# Design review of a nanobody against a RidA family protein

The starting design was a 113-residue nanobody (VHH) with no reliably predicted position on its target, a RidA family protein from Myxococcia. All structures and mutation effects described here were computed, not measured.

Target sequence: MQTQYDDWHIAPGLLVGDTLYCSGQIGIGPDGSLSSDPATQFAQAFETVGKILEAAGGGFEDIVEISSFHIDLLDHMETFTKTRAHYIQKPYPAETAVGVAELGIPGALVEIKATAVLQGSQE

Starting design: DVQLQASGGGSVQAGGSLRLSCVASQNLSRFWSIGWYRQVPGSQRERVALIFMGNEGYAGSVEGRFTISRDNAKNSIYLQMNNLKPEDSAVYYCRAAFGDDYWGQGTQVTVSS

Predicted structure:
Amino acid sequence: MQTQYDDWHIAPGLLVGDTLYCSGQIGIGPDGSLSSDPATQFAQAFETVGKILEAAGGGFEDIVEISSFHIDLLDHMETFTKTRAHYIQKPYPAETAVGVAELGIPGALVEIKATAVLQGSQE
Amino acid sequence: DVQLQASGGGSVQAGGSLRLSCVASQNLSRFWSIGWYRQVPGSQRERVALIFMGNEGYAGSVEGRFTISRDNAKNSIYLQMNNLKPEDSAVYYCRAAFGDDYWGQGTQVTVSS
Repeated sequence: MQTQYDDWHIAPGLLVGDTLYCSGQIGIGPDGSLSSDPATQFAQAFETVGKILEAAGGGFEDIVEISSFHIDLLDHMETFTKTRAHYIQKPYPAETAVGVAELGIPGALVEIKATAVLQGSQE
Repeated sequence: DVQLQASGGGSVQAGGSLRLSCVASQNLSRFWSIGWYRQVPGSQRERVALIFMGNEGYAGSVEGRFTISRDNAKNSIYLQMNNLKPEDSAVYYCRAAFGDDYWGQGTQVTVSS
């Protein structure tokens, strides 16, 4: 977390007013590795987004927009959709999912970027 | 476990100021989020002000009136509350979060018209 901020000049998340901008997250697990299993990678990416949301005091229900960038999207679409369903609930966010030629880390199959609007200031 | 001790609440007339303090039992530098929430009985806790991943964020209802700060040498966070309004009356809780959530016991703020 702090190393990524200081070394790469990228915040894992940025809160501006009530709006949380999450940096894109790949499926690196707690041990610092990427699983060769696509379902595991996808779940780990969502888990990390969830940690950023929880630190800001929110949850997945606060996501208003989500973009995902995939290696071999069509081969993995069904698995990704099933994994996403465990995290994304109504009301559903605006969504884009696209295939890309490569991601910034060898072995990464997905990168997930979310924007959330937190419910902290309504009376 | 991290223990948080909130203090500085009290009663004040509208337009007045208060400064809340929260002392942690451990260094606060490892937390992604530190800051203040408030709660009126029967309602959910609402975010007031956070230092989130090194950046300050404020609820719209307090922006321009409240200022959050930290003193890492004292393991403390503060909330300077200026131009207080009756609707600011609540129990104020400090929070520190990184994976796990740690909450202070709360301090009552009462603003009379």

Residues are numbered sequentially along each chain, not by an antibody scheme. Each candidate was made from, and compared with, the best design up to that point, called the reference.

## Met53→Phe

The Met53→Phe candidate was predicted to bind far more tightly than the starting design. The nanobody now took a definite position, with this CDR2 ring against the target's Met1, Pro12, Gly13 and Ile52. A rigid aromatic group probably suited this nonpolar junction of loop, strand and helix better than flexible methionine. The candidate became the reference.

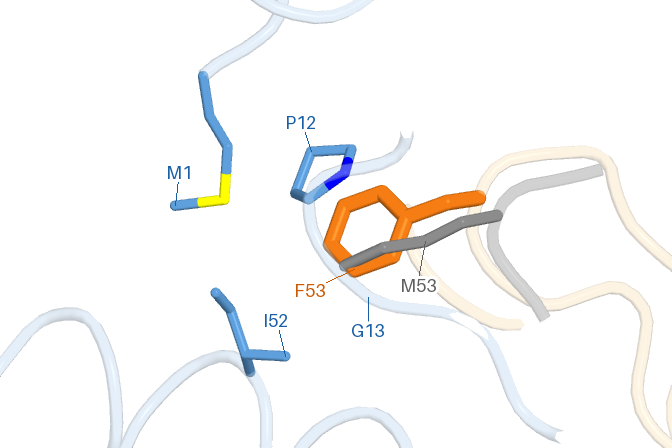
Met53→Phe, with the old side chain in gray, the new one in orange, and target Met1, Pro12, Gly13 and Ile52 in blue. Each close-up shows one of several predicted models, with close polar atoms joined by dashes; the text counts only contacts that most of the models share.

## Phe52→Ala

The binder with Phe52→Ala was expected to bind far less avidly than the reference. In CDR2, Phe52 had bridged the target's strand residues Gly13 and Leu20 and its helical Ala55 and Ala56. With alanine, no dependable placement emerged, suggesting that a methyl group was too small to cover this hydrophobic patch.

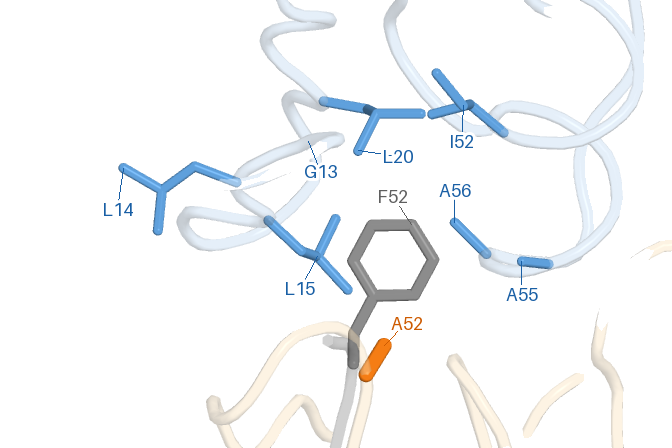
Phe52→Ala beside target Gly13, Leu20, Ala55 and Ala56.

## Ser33→Asp

Following Ser33→Asp, predicted binding was greatly reduced. This CDR1 serine had rested against the target's Ala55 and hydrogen-bonded to its backbone. The candidate had no clear binding orientation, perhaps because a larger, charged group fitted poorly so close to the helix backbone.

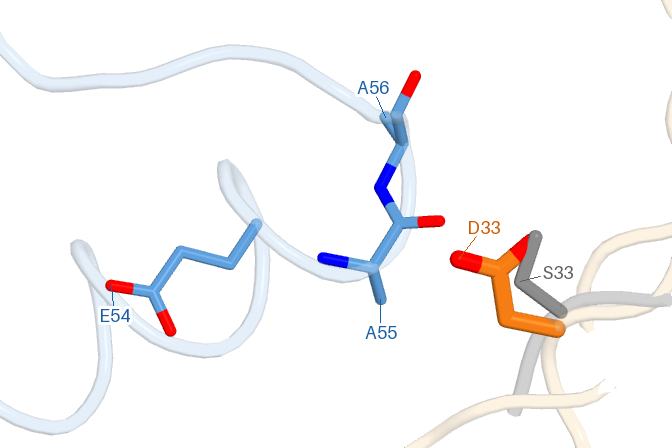
Ser33→Asp, laid onto the reference's pose, near target Glu54, Ala55 and Ala56.

## Trp32→Leu, Phe53→His, Tyr58→Arg and Arg95→Gln

With Trp32→Leu, Phe53→His, Tyr58→Arg and Arg95→Gln introduced, modelled affinity fell sharply. The binder's Trp32, in CDR1, had covered target Met1, Lys51 and Ala55, while Phe53 occupied its nonpolar site. In CDR3, Arg95 had hydrogen-bonded to the backbone of target Glu54 and Ala55, whereas CDR2's Tyr58 only grazed target Gly17. The complex became uncertain, and with all three binding loops altered, no single mutation could be blamed.

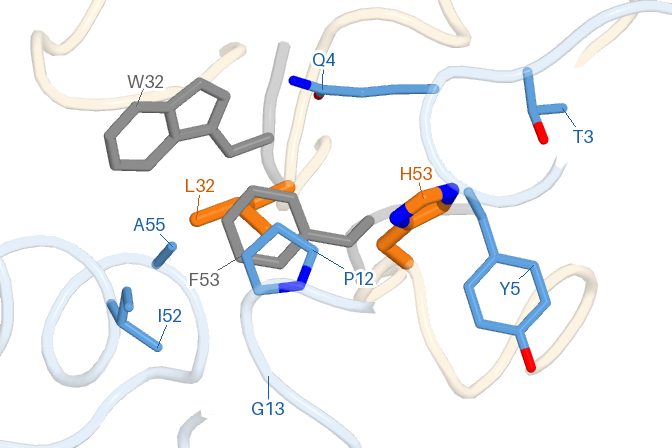
Trp32→Leu and Phe53→His with target Tyr5, Pro12, Gly13, Ile52 and Ala55.

## Phe53→Ile

With Phe53→Ile in place, the binder was predicted to underperform the reference by a wide margin. The arrangement that had set the ring against target Met1, Pro12, Gly13 and Ile52 gave way to no clear alternative. Isoleucine and methionine are both hydrophobic, so the site appeared to need phenylalanine's size or flat shape as well.

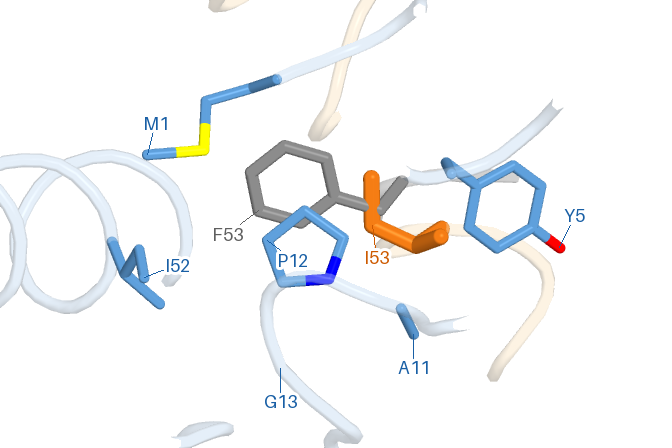
Phe53→Ile among target Met1, Pro12, Gly13 and Ile52.

## Phe53→Met, Glu56→Tyr, Tyr58→Ser and Ala59→His

The candidate carrying Phe53→Met, Glu56→Tyr, Tyr58→Ser and Ala59→His was computed to bind far less tightly than the reference. In CDR2, Glu56, Tyr58 and Ala59 had only brushed the target's Leu15, Gly17 and Asp18, respectively. Like the starting design, this candidate could not be placed reliably. Restoring Met53 may have been enough to cause that, although the other mutations were not tested separately.

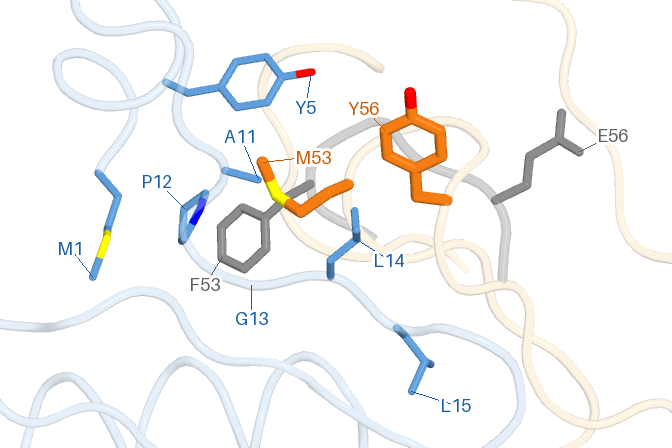
Phe53→Met and Glu56→Tyr near target Met1, Pro12, Gly13 and Leu15.

## Ser33→Lys

The binder with Ser33→Lys was expected to bind much less avidly than the reference. Serine's hydrogen bond to target Ala55 had no identifiable replacement, as the binding geometry was unresolved. Both charges had now fared poorly here, which pointed to limited room or the cost of burying any charge.

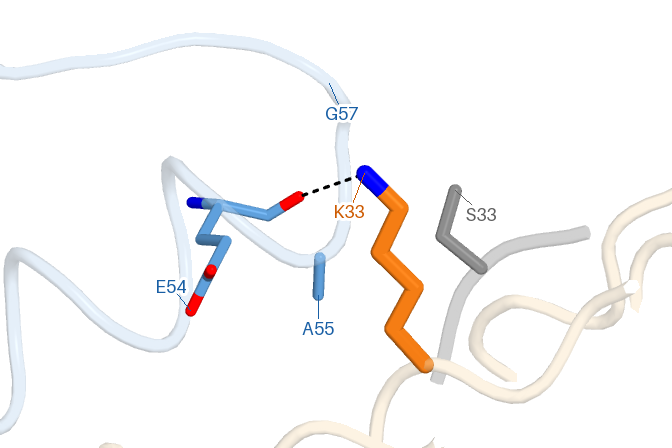
Ser33→Lys beside target Glu54, Ala55 and Gly57.

## Ser33→Ile, Leu50→Pro, Asn55→Tyr and Tyr58→Trp

Following Ser33→Ile, Leu50→Pro, Asn55→Tyr and Tyr58→Trp, computed binding was severely weakened. In CDR2, Asn55 had lain against target Leu14, Leu50 had skimmed target Leu15 and Ala56, and Tyr58 had just reached target Gly17. No convincing complex remained. Isoleucine lacked serine's hydroxyl for bonding to target Ala55, and proline may have distorted the binder's backbone, but the individual effects were not separable.

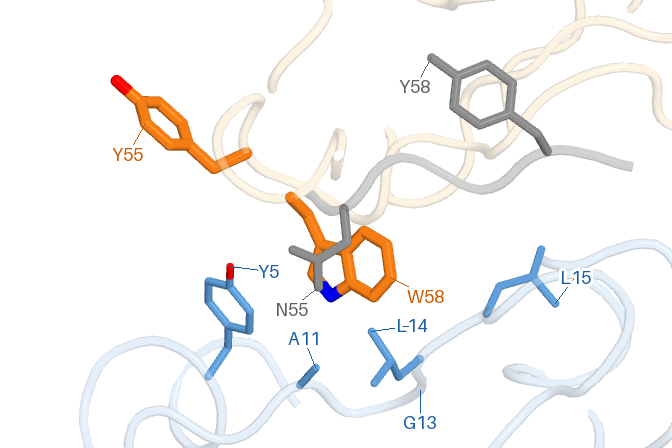
Asn55→Tyr and Tyr58→Trp, laid onto the reference's pose, with target Tyr5, Leu14 and Leu15.

## Gly57→Asn

With Gly57→Asn introduced, predicted affinity rose. This CDR2 glycine had made only marginal contact with target Leu15. Asparagine settled against that leucine and hydrogen-bonded to the backbone of target Leu15 and Gly17, where a strand runs into a loop. These bonds apparently outweighed the loss of packing between framework Arg47 and target Leu15. The candidate became the reference, carrying Phe53 and Asn57.

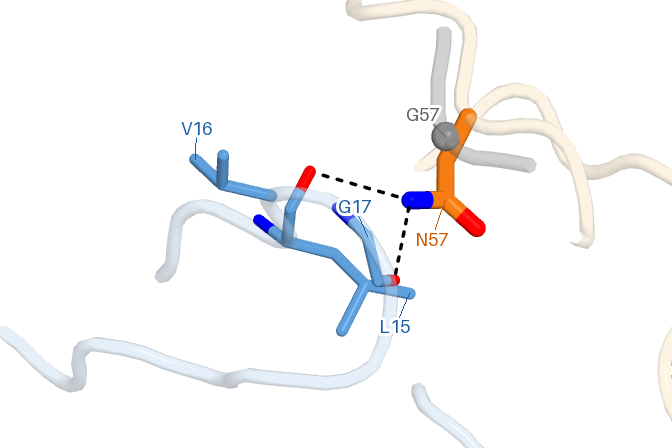
Gly57→Asn alongside target Leu15, Val16 and Gly17.

## Asn57→Asp

With Asn57→Asp in place, the binder fell far short of the reference in predicted binding. Aspartate still leaned on target Leu15 but lost both backbone hydrogen bonds, and a new bond and packing between binder Asn55 and target Tyr5 did not compensate. The two side chains are nearly the same shape, so the likely requirement was asparagine's amide donor, which a carboxylate lacks.

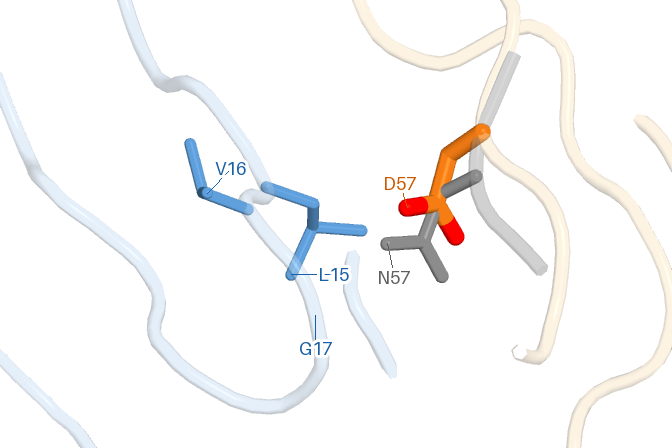
Asn57→Asp alongside target Leu15, Val16 and Gly17.

## Ser33→Gly, Phe52→Leu, Asp100→Gly and Asp101→Ala

The candidate combining Ser33→Gly, Phe52→Leu, Asp100→Gly and Asp101→Ala was predicted to bind more tightly than the reference. In CDR3, Asp100 had lacked any consistent contact, whereas the Gly100 backbone hydrogen-bonded to target Glu54. Binder position 101 stayed at the fringe of that glutamate. Removing two nearby negative charges may have eased repulsion.

The binder's Gly33 and Arg95 no longer bonded to target Ala55. Its Leu52 kept target Ala55 and Ala56 but gave up Gly13, Leu14, Leu15 and Leu20. Meanwhile, binder Arg47 and Leu50 gained packing against target Leu15 and Ala56, respectively, and the Phe53 backbone bonded to target Gln2. No mutation could be credited alone, and all four passed into the new reference.

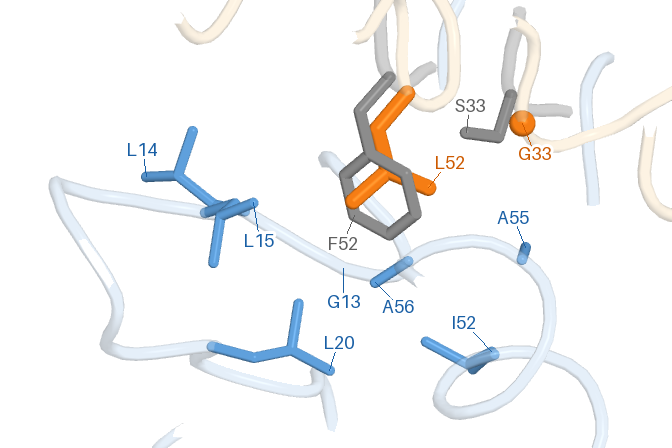
Phe52→Leu and Ser33→Gly with target Gly13, Leu15, Leu20, Ala55 and Ala56.

## Gly99→Asp

The binder with Gly99→Asp was expected to bind about as avidly as the reference. A CDR3 backbone hydrogen bond to target Glu54 gave way to faint contacts with target Lys51 and Glu54. The contacts did not explain why this cost so little. Gly99 was retained.

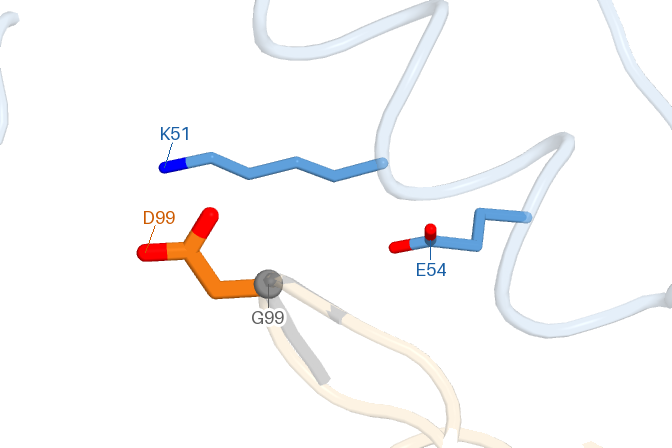
Gly99→Asp near target Lys51 and Glu54.

## Gly54→Ala

Following Gly54→Ala, modelled binding was essentially unaltered. The added CDR2 methyl group turned a glancing contact with target Tyr5 into packing, and binder Tyr37 and Arg45 engaged target Gln122. However, binder Trp32 lost its packing against target Ala55, and Phe53 lost both its packing against target Tyr5 and its bond to Gln2. Gains and losses seemed to cancel, and the mutation was not kept.

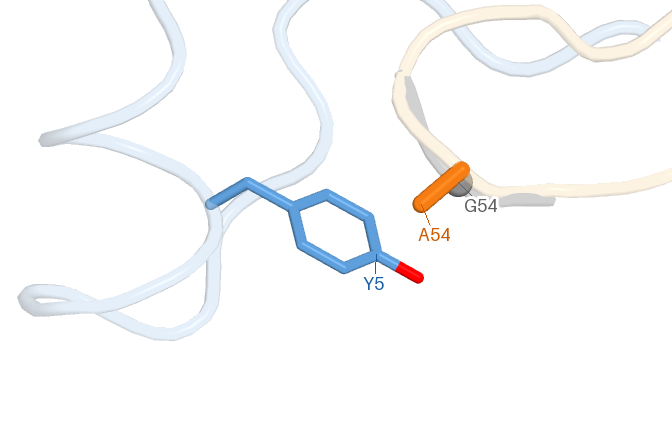
Gly54→Ala beside target Tyr5.

## Trp32→Gln, Phe98→Arg, Gly99→His and Gly100→Lys

With Trp32→Gln, Phe98→Arg, Gly99→His and Gly100→Lys introduced, computed affinity fell. Tryptophan had spanned target Met1, Lys51, Ile52 and Ala55, whereas glutamine hardly reached Met1 and Ala55. In CDR3, position 98 lost its slight contact with target Glu54, and positions 99 and 100 lost their backbone bonds to it.

In exchange, binder His99 met target Lys51, while target Glu54 gained a salt bridge with binder Arg95 and a bond to the Ala101 backbone. These apparently did not offset the combined losses.

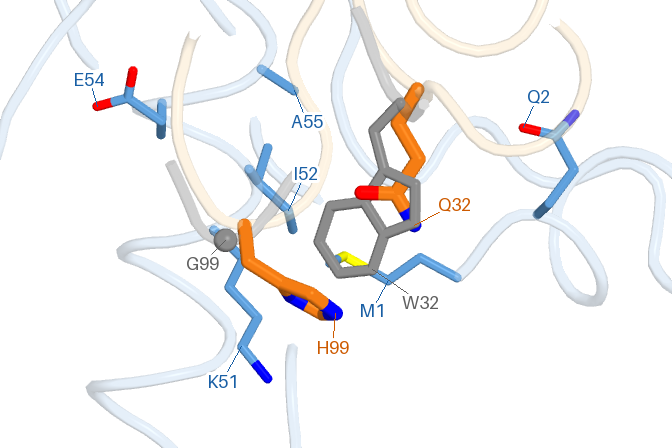
Trp32→Gln and Gly99→His with target Met1, Lys51, Ile52, Glu54 and Ala55.

## Leu50→Phe

With Leu50→Phe in place, the binder was predicted to underperform the reference. Leucine had rested on target Ala56, and the ring reached Ala55 as well. Binder Leu52 gained target Gly13, while Arg95 and Ala97 both engaged target Ala55. These added contacts did not account for the decline, though crowding within the binder was a possibility.

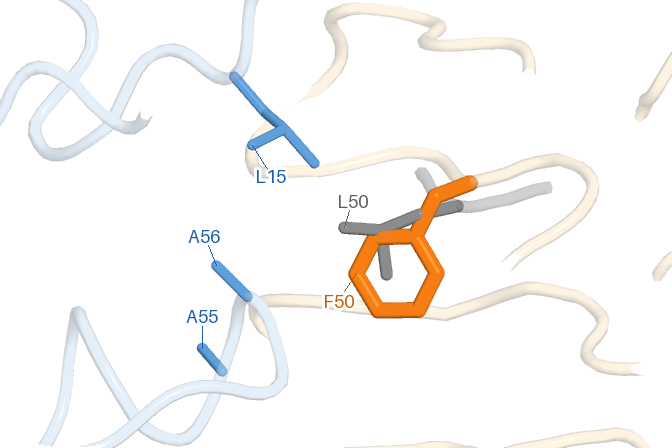
Leu50→Phe near target Leu15, Ala55 and Ala56.

## Gly33→Arg, Phe53→Ile, Gly54→Gln and Gly99→Lys

The candidate with Gly33→Arg, Phe53→Ile, Gly54→Gln and Gly99→Lys was computed to bind far less tightly than the reference. Binder Gly33 and Gly54 had lightly touched target Ala55 and Tyr5, respectively, Gly99 had bonded to target Glu54, and Phe53 had packed extensively. The candidate had no well-defined position. This echoed the earlier results for Ile53 and Lys33, without isolating a cause.

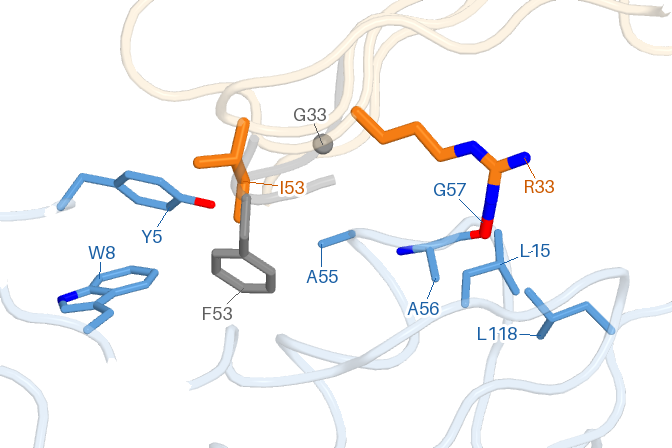
Phe53→Ile and Gly33→Arg with target Tyr5, Trp8, Leu15, Ala55 and Ala56.

## The resulting design

The best design overall carried Ser33→Gly, Phe52→Leu, Met53→Phe, Gly57→Asn, Asp100→Gly and Asp101→Ala. It had a confidently modelled interface and was predicted to bind far better than the starting design.

Final sequence: DVQLQASGGGSVQAGGSLRLSCVASQNLSRFWGIGWYRQVPGSQRERVALILFGNENYAGSVEGRFTISRDNAKNSIYLQMNNLKPEDSAVYYCRAAFGGAYWGQGTQVTVSS

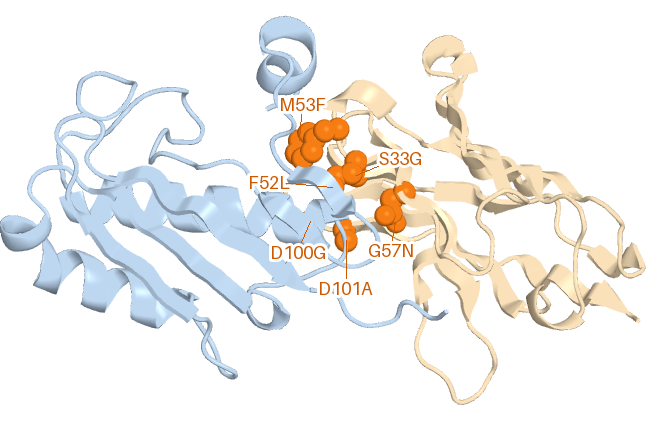
The whole final complex, with the target in pale blue, the binder in pale orange, and side chains that differ from the start as orange spheres.

## What the predictions favored

The clearest preferences lay in CDR2. The predictions favored phenylalanine at binder position 53, against target Met1, Tyr5, Pro12, Gly13 and Ile52, and asparagine at 57, bonding to the backbone of target Leu15 and Gly17. Over the target's helical alanines, they favored a substantial hydrophobic residue at 52, either leucine or phenylalanine, and leucine at 50. Binder Asn55 added contacts with target Tyr5 and Leu14, and framework Arg47 formed a salt bridge with target Asp18, though neither was tested alone.

Along the target helix, the favored binder had a broad tryptophan at 32 and a small serine or glycine at 33. Its CDR3 offered target Glu54 hydrogen bonds from Arg95 and the Gly99 and Gly100 backbones. Support for Trp32, Arg95 and the removal of the CDR3 aspartates came only from combined mutations, while positions 54 and 99 tolerated alanine and aspartate, respectively.

The predictions argued against methionine or isoleucine at binder position 53, aspartate at 57, alanine at 52, phenylalanine at 50, and charged or bulky side chains at 33.